Designing an antibody Fv against an AMP-binding enzyme

The target was an AMP-binding enzyme from Providencia vermicola, possibly a single domain of the full protein.

Target sequence: MESLLIDHPSIKDVSVVGIPDYLLGEKIKAYIITFSEEILTLQQIRKYLLDKSVVWHKLPDQIEVVSSFEYTLVGKINKKAIR

Starting antibody Fv: VH: EVQLVESGGGLVQPGGSLRLSCVASGFTFSASEMNWVRQAPGKGLEWLSYINSGGDVIYYADSVKGRFTISRDNAKNSMYLQMNSLRAEDTAVYYCVRFEYDYEISPTYKYLGSWGQGTLVTVSS VL: DIVMTQSPLSLPVTPGEPASISCRSSQSLLDDGDNYLDWYLQKPGQSPQLLIYLASIRYSGVPDRFSGSGSGTDFTLKISRVEAEDVGVYYCMQSYSPPTFGQGTRLEIK

Predicted complex (target, then binder):
């Protein structure tokens, strides 16, 4: 999924993670760094991936546009979020 | 106990409009993904529409795109289907259907596990 | 759109005998070892109910005489010994993309 998203013309970098939720299953969240201030919506990202033949159930449930990965990806998010 | 109760069906003329409601109980509606499925009398099942838990992701079958609008009100545990420009071929029982999942089997796979009783829409002059 | 084709459309069976229903998709439903195909039963006068998901996994409460198999484009639902309560219309459905159903197989006791 990350390899497909990085090919999107508005996406500079991306990280996809699973967020465990025992009531809702695993939520798929994409953290995205964009080249511009253009707004990317969840619907747009899901359509892009669906057009690339990604299975409907594996499409992202959430996105978040961020400035860098150090605040989003370093050791604290989602691996230990369930407590 | 999961319950989905559809309402708003009835007789309507071609070109008319009708709004269906589905009231949910027995689960966290605001966290659930929901669907509409219909069945014409004596015919098979047809998936029509999907709405995610936040209401920001919506899909339609081509047969209803542009004429039907799915929506939800999480404060009222309710989902809706606004049907405009109705045609005779829209005559069917309409089901409210909840996606379920089994985390032990698959963390991401969802299936149509909870079905309402259906509400009948008849489009006839 | 992924087209789902069921066979047969009408299936008369003798009670106690096995039954088999075929479902074929217009494209593969296999992704990373999982087959995105579900089976539903609609008994007379009732709403549809889930029988099998991911091609082969029985839904909670479904008797073990029901089994699903197949991969890719060809899938089969089997009932090892048909009972009177199994009468109804059986549908396959793909969920690889936004869902589409097969046309249904009516199982009847002869």
């Amino acid at each position: 999924m990350e390899s497909l998203l990085i090919d999107h013309p508005s996406i500079k970098d991306v990280s996809v993670v699973g967020i465990p939720d025992y009531l809702l299953g695993e939520k798929i969240k994409a953290y995205i760094i964009t080249f511009s201030e253009e707004i990317l919506t969840l619907q747009q990202i899901r359509k892009y991936l669906l057009d690339k033949s990604v299975v409907w159930h594996k499409l992202p449930d959430q996105i978040e546009v961020v400035s860098s990965f150090e605040y989003t990806l370093v050791g604290k998010i989602n691996k230990k979020a369930i407590r | 106990e999961v319950q989905l109760v559809e309402s708003g069906g009835g007789l309507v003329q071609p070109g008319g409009s009708l709004r269906l409601s589905c009231v949910a109980s027995g689960f966290t509606f605001s966290a659930s993904e929901m669907n509409w499925v219909r069945q014409a009398p004596g015919k098979g099942l047809e998936w029509l529409s999907y709405i995610n838990s936040g209401g920001d992701v919506i899909y339609y079958a081509d047969s209803v795109k542009g004429r039907f609008t799915i929506s939800r009100d999480n404060a009222k545990n309710s989902m809706y289907l606004q049907m405009n420009s109705l045609r005779a071929e829209d005559t069917a029982v309409y089901y409210c259907v909840r996606f379920e999942y089994d985390y032990e089997i698959s963390p991401t796979y969802k299936y149509l596990g909870s079905w309402g009783q259906g509400t009948l829409v008849t489009v006839s002059s | 759109d992924i087209v789902m084709t069921q066979s047969p459309l009408s299936l008369p069976v003798t009670p106690g005998e096995p039954a088999s229903i075929s479902c074929r998709s217009s494209q593969s439903l296999l992704d990373d070892g999982d087959n995105y195909l579900d089976w539903y039963l609609q008994k007379p006068g009732q709403s549809p109910q889930l029988l099998i998901y991911l091609a082969s996994i029985r839904y909670s409460g479904v008797p073990d005489r029901f089994s699903g198999s197949g991969s890719g484009t060809d899938f089969t639902l089997k009932i090892s010994r048909v009972e009177a309560e199994d009468v109804g219309v059986y549908y396959c459905m793909q969920s690889y993309s936004p869902p589409t159903f097969g046309q249904g197989t009516r199982l009847e006791i002869k």

Residues are numbered sequentially along each chain. The site on the target comprised a loop and adjoining strands from D21 to I28, helical residues L42, Q43, R46 and L50, the stretch from S53 to K58, and nearby D61. All structures were computed, and every effect was judged by comparing predicted interfaces, with nothing measured. Each candidate was built on, and compared with, the best design so far, called the incumbent.

The first candidate, light-chain Y36D + P98A, had much weaker predicted binding. The tyrosine had lain against target V55 and H57, and the proline against target L50 and W56. The candidate could not be placed reliably on the target, so its contacts are unknown. Removing both rings plausibly cost nonpolar contact, but their effects cannot be separated.

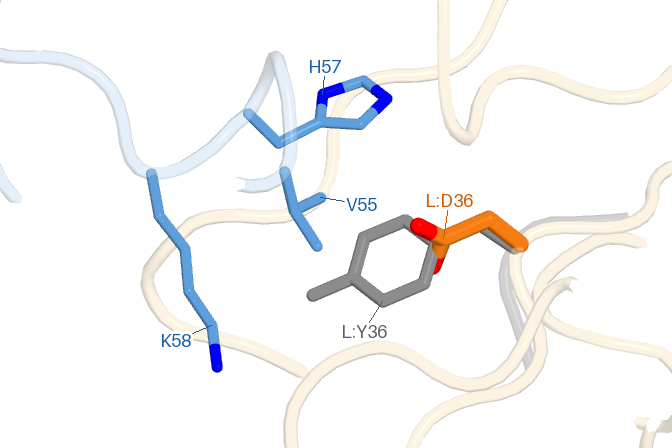
Light-chain Y36D, laid onto the earlier design's pose near target V55, H57 and K58, with the old side chain gray, the new one orange and target residues blue. Throughout, dashed lines are the polar contacts of just the one model drawn; the discussion ignores those that don't recur across predictions.

With heavy-chain T108G, predicted affinity rose, and this design became the incumbent. The threonine in CDR-H3 had only grazed target E26, I28 and H57, and glycine still brushed E26 and H57. Light-chain Y96 lost its hydrogen bond to the backbone of target S53. These contacts do not explain the gain, although glycine may have let the loop settle more comfortably.

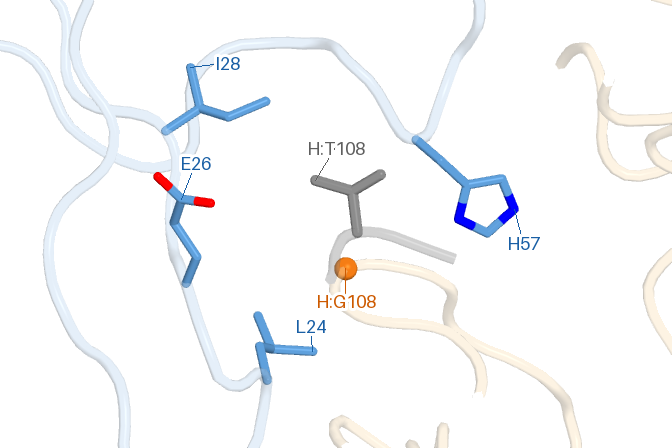
Heavy-chain T108G with target L24, E26, I28 and H57.

Heavy-chain D56I came out behind in the prediction. The aspartate in CDR-H2 had made marginal contact with target L42 and Q43, and isoleucine kept only the brush with Q43. A hydrophobic side chain with little to bury itself against may have suited this edge less well than an acidic one.

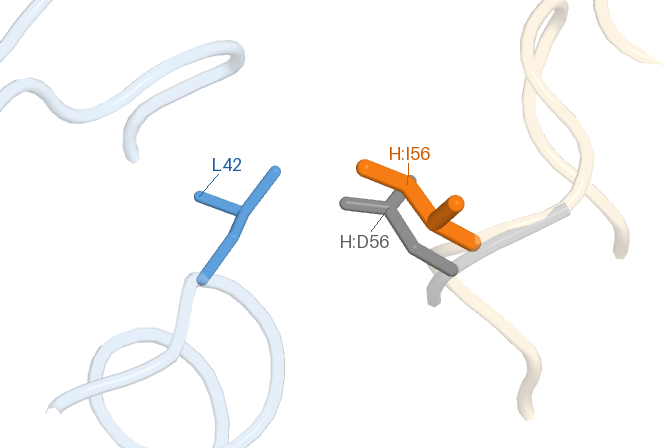
Heavy-chain D56I beside target L42.

Predicted binding was weaker with heavy-chain K110Y. The lysine had formed a salt bridge with target D61 and, through its backbone, a hydrogen bond to target H57. Tyrosine kept the backbone bond and leaned on H57, while light-chain Y96 regained its bond to target S53, but the salt bridge disappeared. Lysine's charge or its flexibility may have been the advantage.

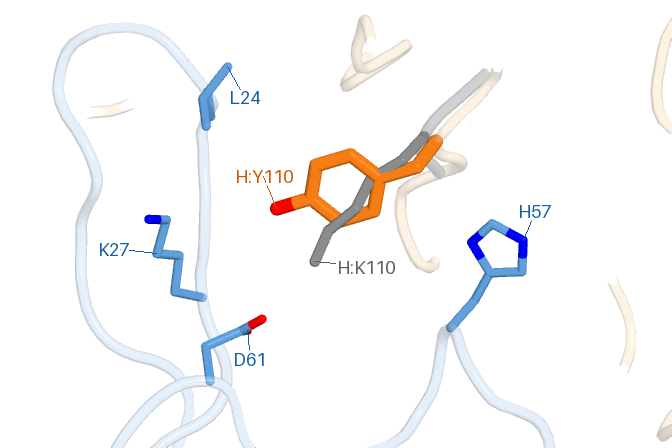
Heavy-chain K110Y with target L24, K27, H57 and D61.

The combination of heavy-chain T28I + light-chain Y36L was expected to reduce affinity. Isoleucine reached target L23, where threonine had made no lasting contact. Leucine, however, only skimmed target V55, whereas tyrosine had covered both V55 and H57, and light-chain S95 lost a hydrogen bond to target H57. Poorer support of that histidine is a plausible cause, though neither change was tested alone.

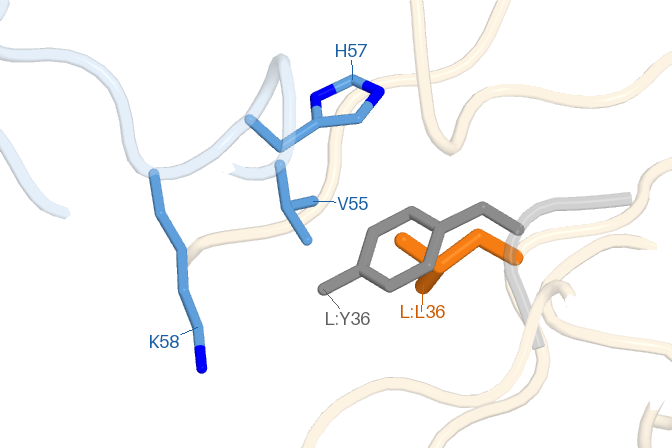
Light-chain Y36L with target V55, H57 and K58.

Heavy-chain D56E + Y103K left predicted affinity about the same, and the incumbent stayed. The longer glutamate rested against target L42. Lysine retained the tyrosine's contact with target G25, added L24 and hydrogen-bonded to the backbone of target Y22. Meanwhile, light-chain S95 lost a hydrogen bond and its packing with target H57, so gains and losses may have cancelled.

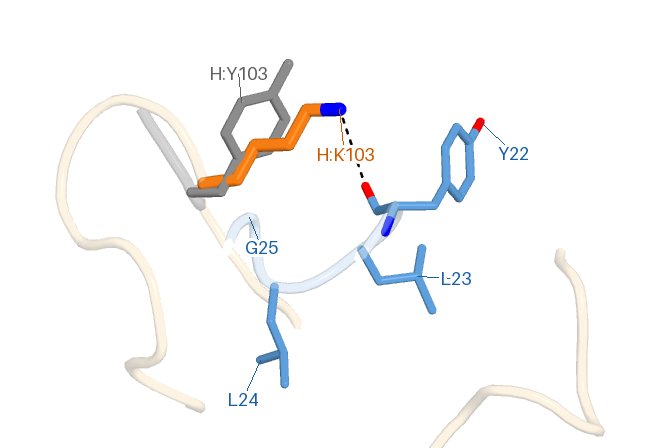
Heavy-chain Y103K with target Y22, L23, L24 and G25.

Heavy-chain I58T + Y103R came out ahead in the prediction and was carried forward. Threonine preserved the isoleucine's backbone hydrogen bond to target Q43. Where tyrosine had met only target G25, arginine lay along Y22, L23 and G25 and hydrogen-bonded to the Y22 backbone, as befits a long side chain tipped with donors. Light-chain S95 loosened its hold on target H57, and light-chain P98 left target W56. The gain belongs to the pair, since either change could have supplied it.

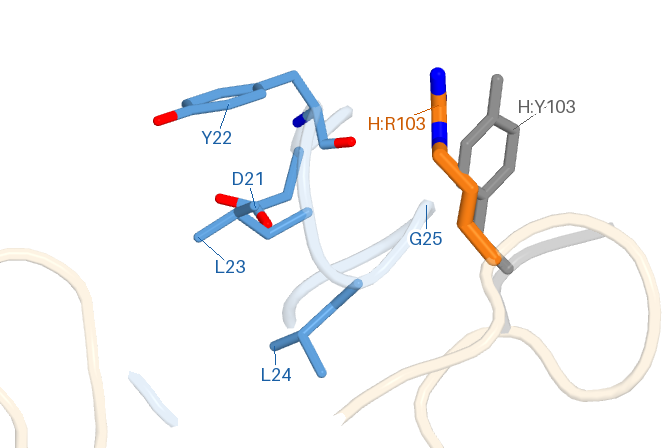
Heavy-chain Y103R with the target loop from D21 to G25.

Heavy-chain A31I made no appreciable difference to predicted binding and was not kept. Alanine in CDR-H1 had scarcely reached target L23, and isoleucine packed against it. Although the two nonpolar side chains were chemically well matched, this contact apparently added little.

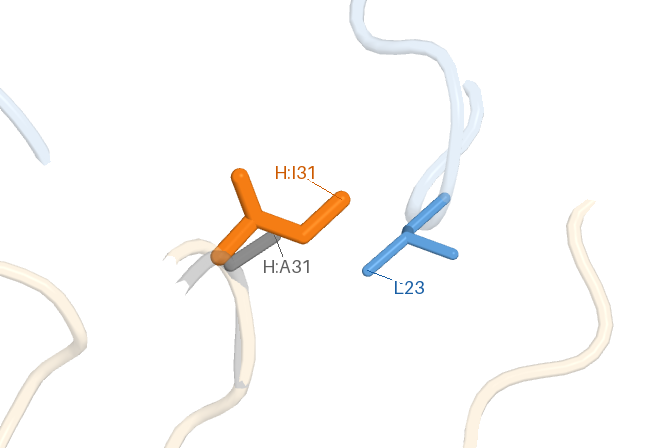
Heavy-chain A31I beside target L23.

For heavy-chain R103P, predicted affinity was essentially unchanged, so arginine remained. Proline gave up the hydrogen bond to target Y22 and the packing on Y22 and G25, keeping only target L23. Arginine's extra contacts therefore seemed dispensable, unless proline compensated by stiffening CDR-H3.

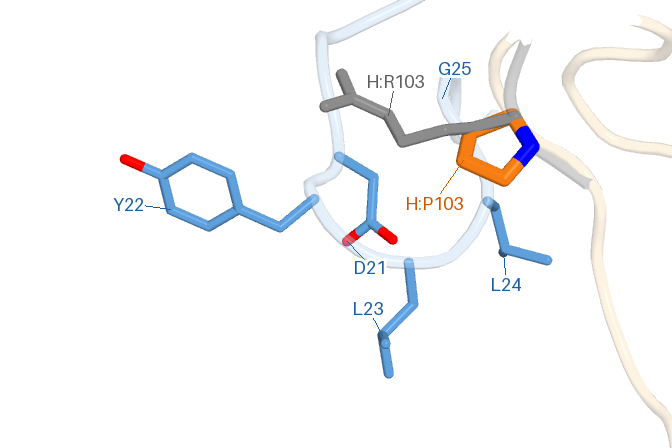
Heavy-chain R103P with the target loop from D21 to G25.

Predicted binding was stronger with heavy-chain Y59V + light-chain Y96R, which became the incumbent. Valine made no lasting contact, surrendering the tyrosine's hydrogen bond to target R46 and its packing on R46, L50 and W56. Arginine kept the contact with target V55 and the backbone pairing with W56, and added a hydrogen bond to the backbone of target S53. Light-chain S95 recovered its hold on target H57, and the heavy-chain K110 backbone bonded to that histidine again. Better seating along this stretch may have outweighed the losses, but neither change can be credited individually.

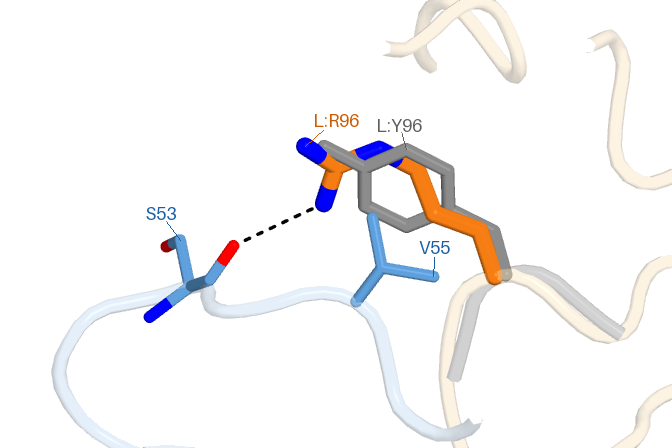
Light-chain Y96R with target S53 and V55.

Predicted affinity fell sharply with heavy-chain Y50T + R103M. Threonine still touched target W56, as tyrosine had. Methionine kept contact with target L24 and G25 but lost Y22, L23 and the hydrogen bond to the Y22 backbone. Because proline had shed that bond without penalty, suspicion falls partly on the smaller surface threonine offered the tryptophan, though this remains an inference.

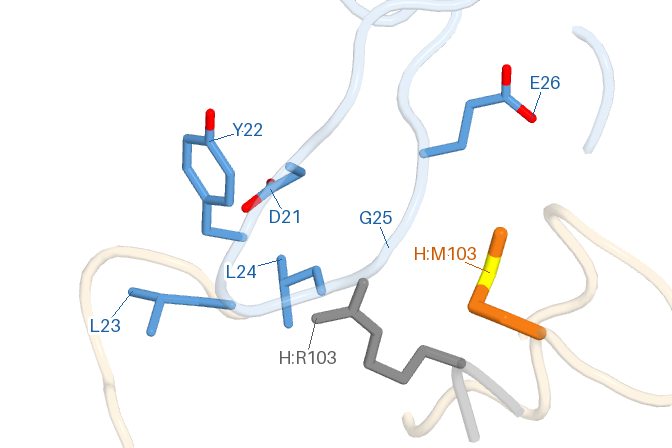
Heavy-chain R103M with target residues D21 to E26.

Heavy-chain R103E + light-chain S95H came out far behind in the prediction. Glutamate lost the arginine's hold on target Y22 to G25, perhaps repelled by the acidic target residues D21 and E26. Histidine still hydrogen-bonded to target H57, but lacked the serine's packing there, and its backbone bond shifted to target W56. Heavy-chain Y109 and K110 also lost contacts with H57, while others appeared, including heavy-chain F99 against H57 and heavy-chain V57 against target D61. Charge, crowding or both may have displaced the interface.

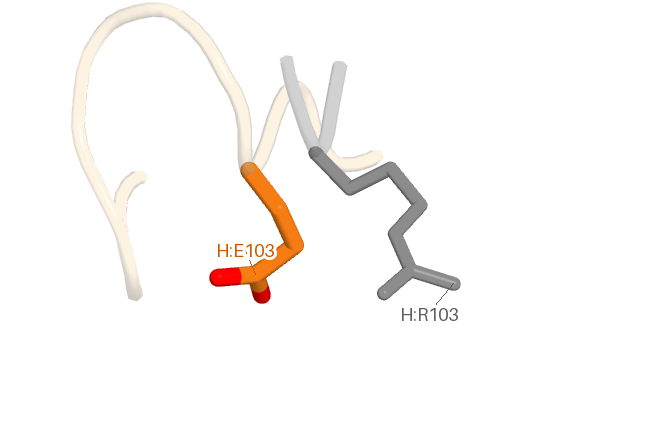
Heavy-chain R103E, with the old binder laid onto the new pose and no target residue near enough to draw.

Heavy-chain F99Y was expected to enhance affinity and was adopted. Phenylalanine had packed against target W56, whereas tyrosine hydrogen-bonded to it through the added hydroxyl. Heavy-chain V59 and light-chain P98 also closed onto the tryptophan, suggesting that a better enclosed W56 underlay the gain. Heavy-chain K110 lost its contact with target L24 and its salt bridge to D61, so that bridge was evidently not essential.

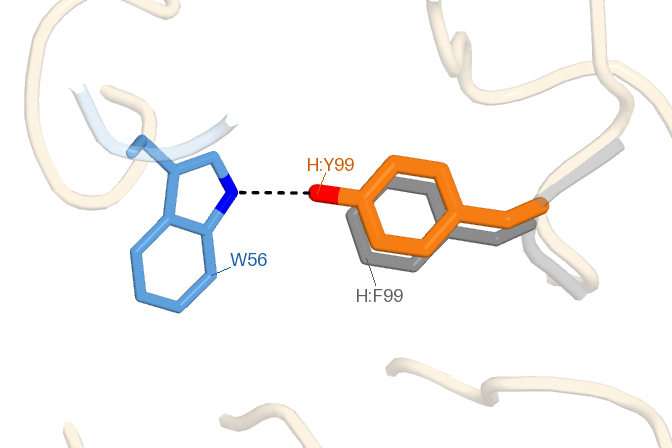
Heavy-chain F99Y beside target W56.

With heavy-chain D56H, predicted affinity fell. Like isoleucine, histidine lost the aspartate's faint contact with target L42 and only brushed Q43. Elsewhere, heavy-chain K110 regained its bridge to target D61 and heavy-chain G108 paired with the target L24 backbone. However, heavy-chain R103, S106 and P107 lost contacts with target L24, E26 and I28, respectively. The local contacts explain little, but the variants at this position fit a preference for an acid.

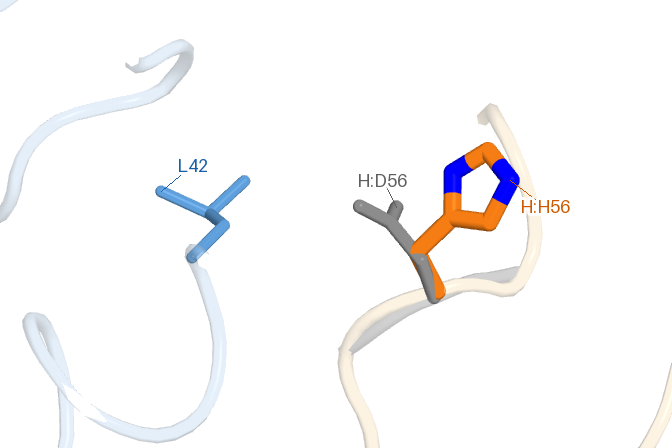
Heavy-chain D56H beside target L42.

Light-chain Y36W + P98G gave much weaker predicted binding. Tryptophan preserved the tyrosine's packing on target V55 and H57, but glycine lost the proline's contact with target L50 and hardly reached W56. The salt bridge between light-chain D32 and target K58 also broke. A bulkier ring in CDR-L1, a looser CDR-L3 or both could have been responsible.

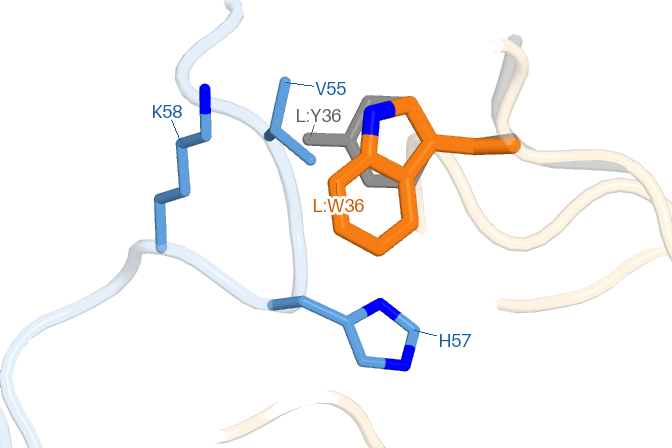
Light-chain Y36W with target V55, H57 and K58.

The best design overall carried heavy-chain I58T + Y59V + F99Y + Y103R + T108G and light-chain Y96R. Its predicted binding was much stronger than that of the starting design, and its interface was modelled with confidence.

Final design: VH: EVQLVESGGGLVQPGGSLRLSCVASGFTFSASEMNWVRQAPGKGLEWLSYINSGGDVTVYADSVKGRFTISRDNAKNSMYLQMNSLRAEDTAVYYCVRYEYDREISPGYKYLGSWGQGTLVTVSS VL: DIVMTQSPLSLPVTPGEPASISCRSSQSLLDDGDNYLDWYLQKPGQSPQLLIYLASIRYSGVPDRFSGSGSGTDFTLKISRVEAEDVGVYYCMQSRSPPTFGQGTRLEIK

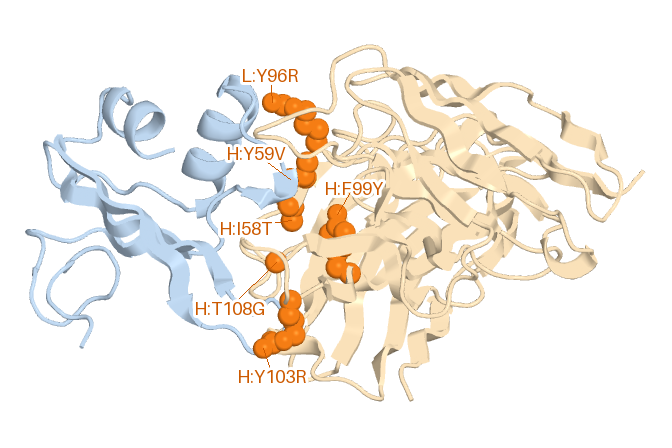
The whole final complex, with the target pale blue, the binder pale orange and side chains that differ from the start as orange spheres.

The predictions favor a binder centered on target V55 to K58. Target W56 was best served by a hydrogen-bonding tyrosine at heavy-chain position 99, with packing from heavy-chain Y50 and V59 and light-chain P98 and P99. Target V55 and H57 were covered by light-chain Y36, with the small, polar light-chain S95 bonding to H57 and heavy-chain Y109 and K110 alongside it. Light-chain R96 bonded to the target backbone at S53 and W56, and the acidic light-chain D31 and D32 paired with target K58.

Around that center, the predictions favor glycine at heavy-chain position 108, lysine over tyrosine at 110 and an acid at 56. Heavy-chain V57 and the backbone of heavy-chain T58 held the helix around target Q43. Heavy-chain Y101 and R103 lay along the loop around target L23, although proline served about as well at 103 and extra bulk at heavy-chain position 31 brought no benefit. Isoleucine and histidine at heavy-chain position 56 are best avoided. So are the paired changes that replaced light-chain Y36, shrank light-chain P98 or heavy-chain Y50, or combined a larger light-chain residue 95 with an acid at heavy-chain position 103, bearing in mind that their individual costs were never isolated.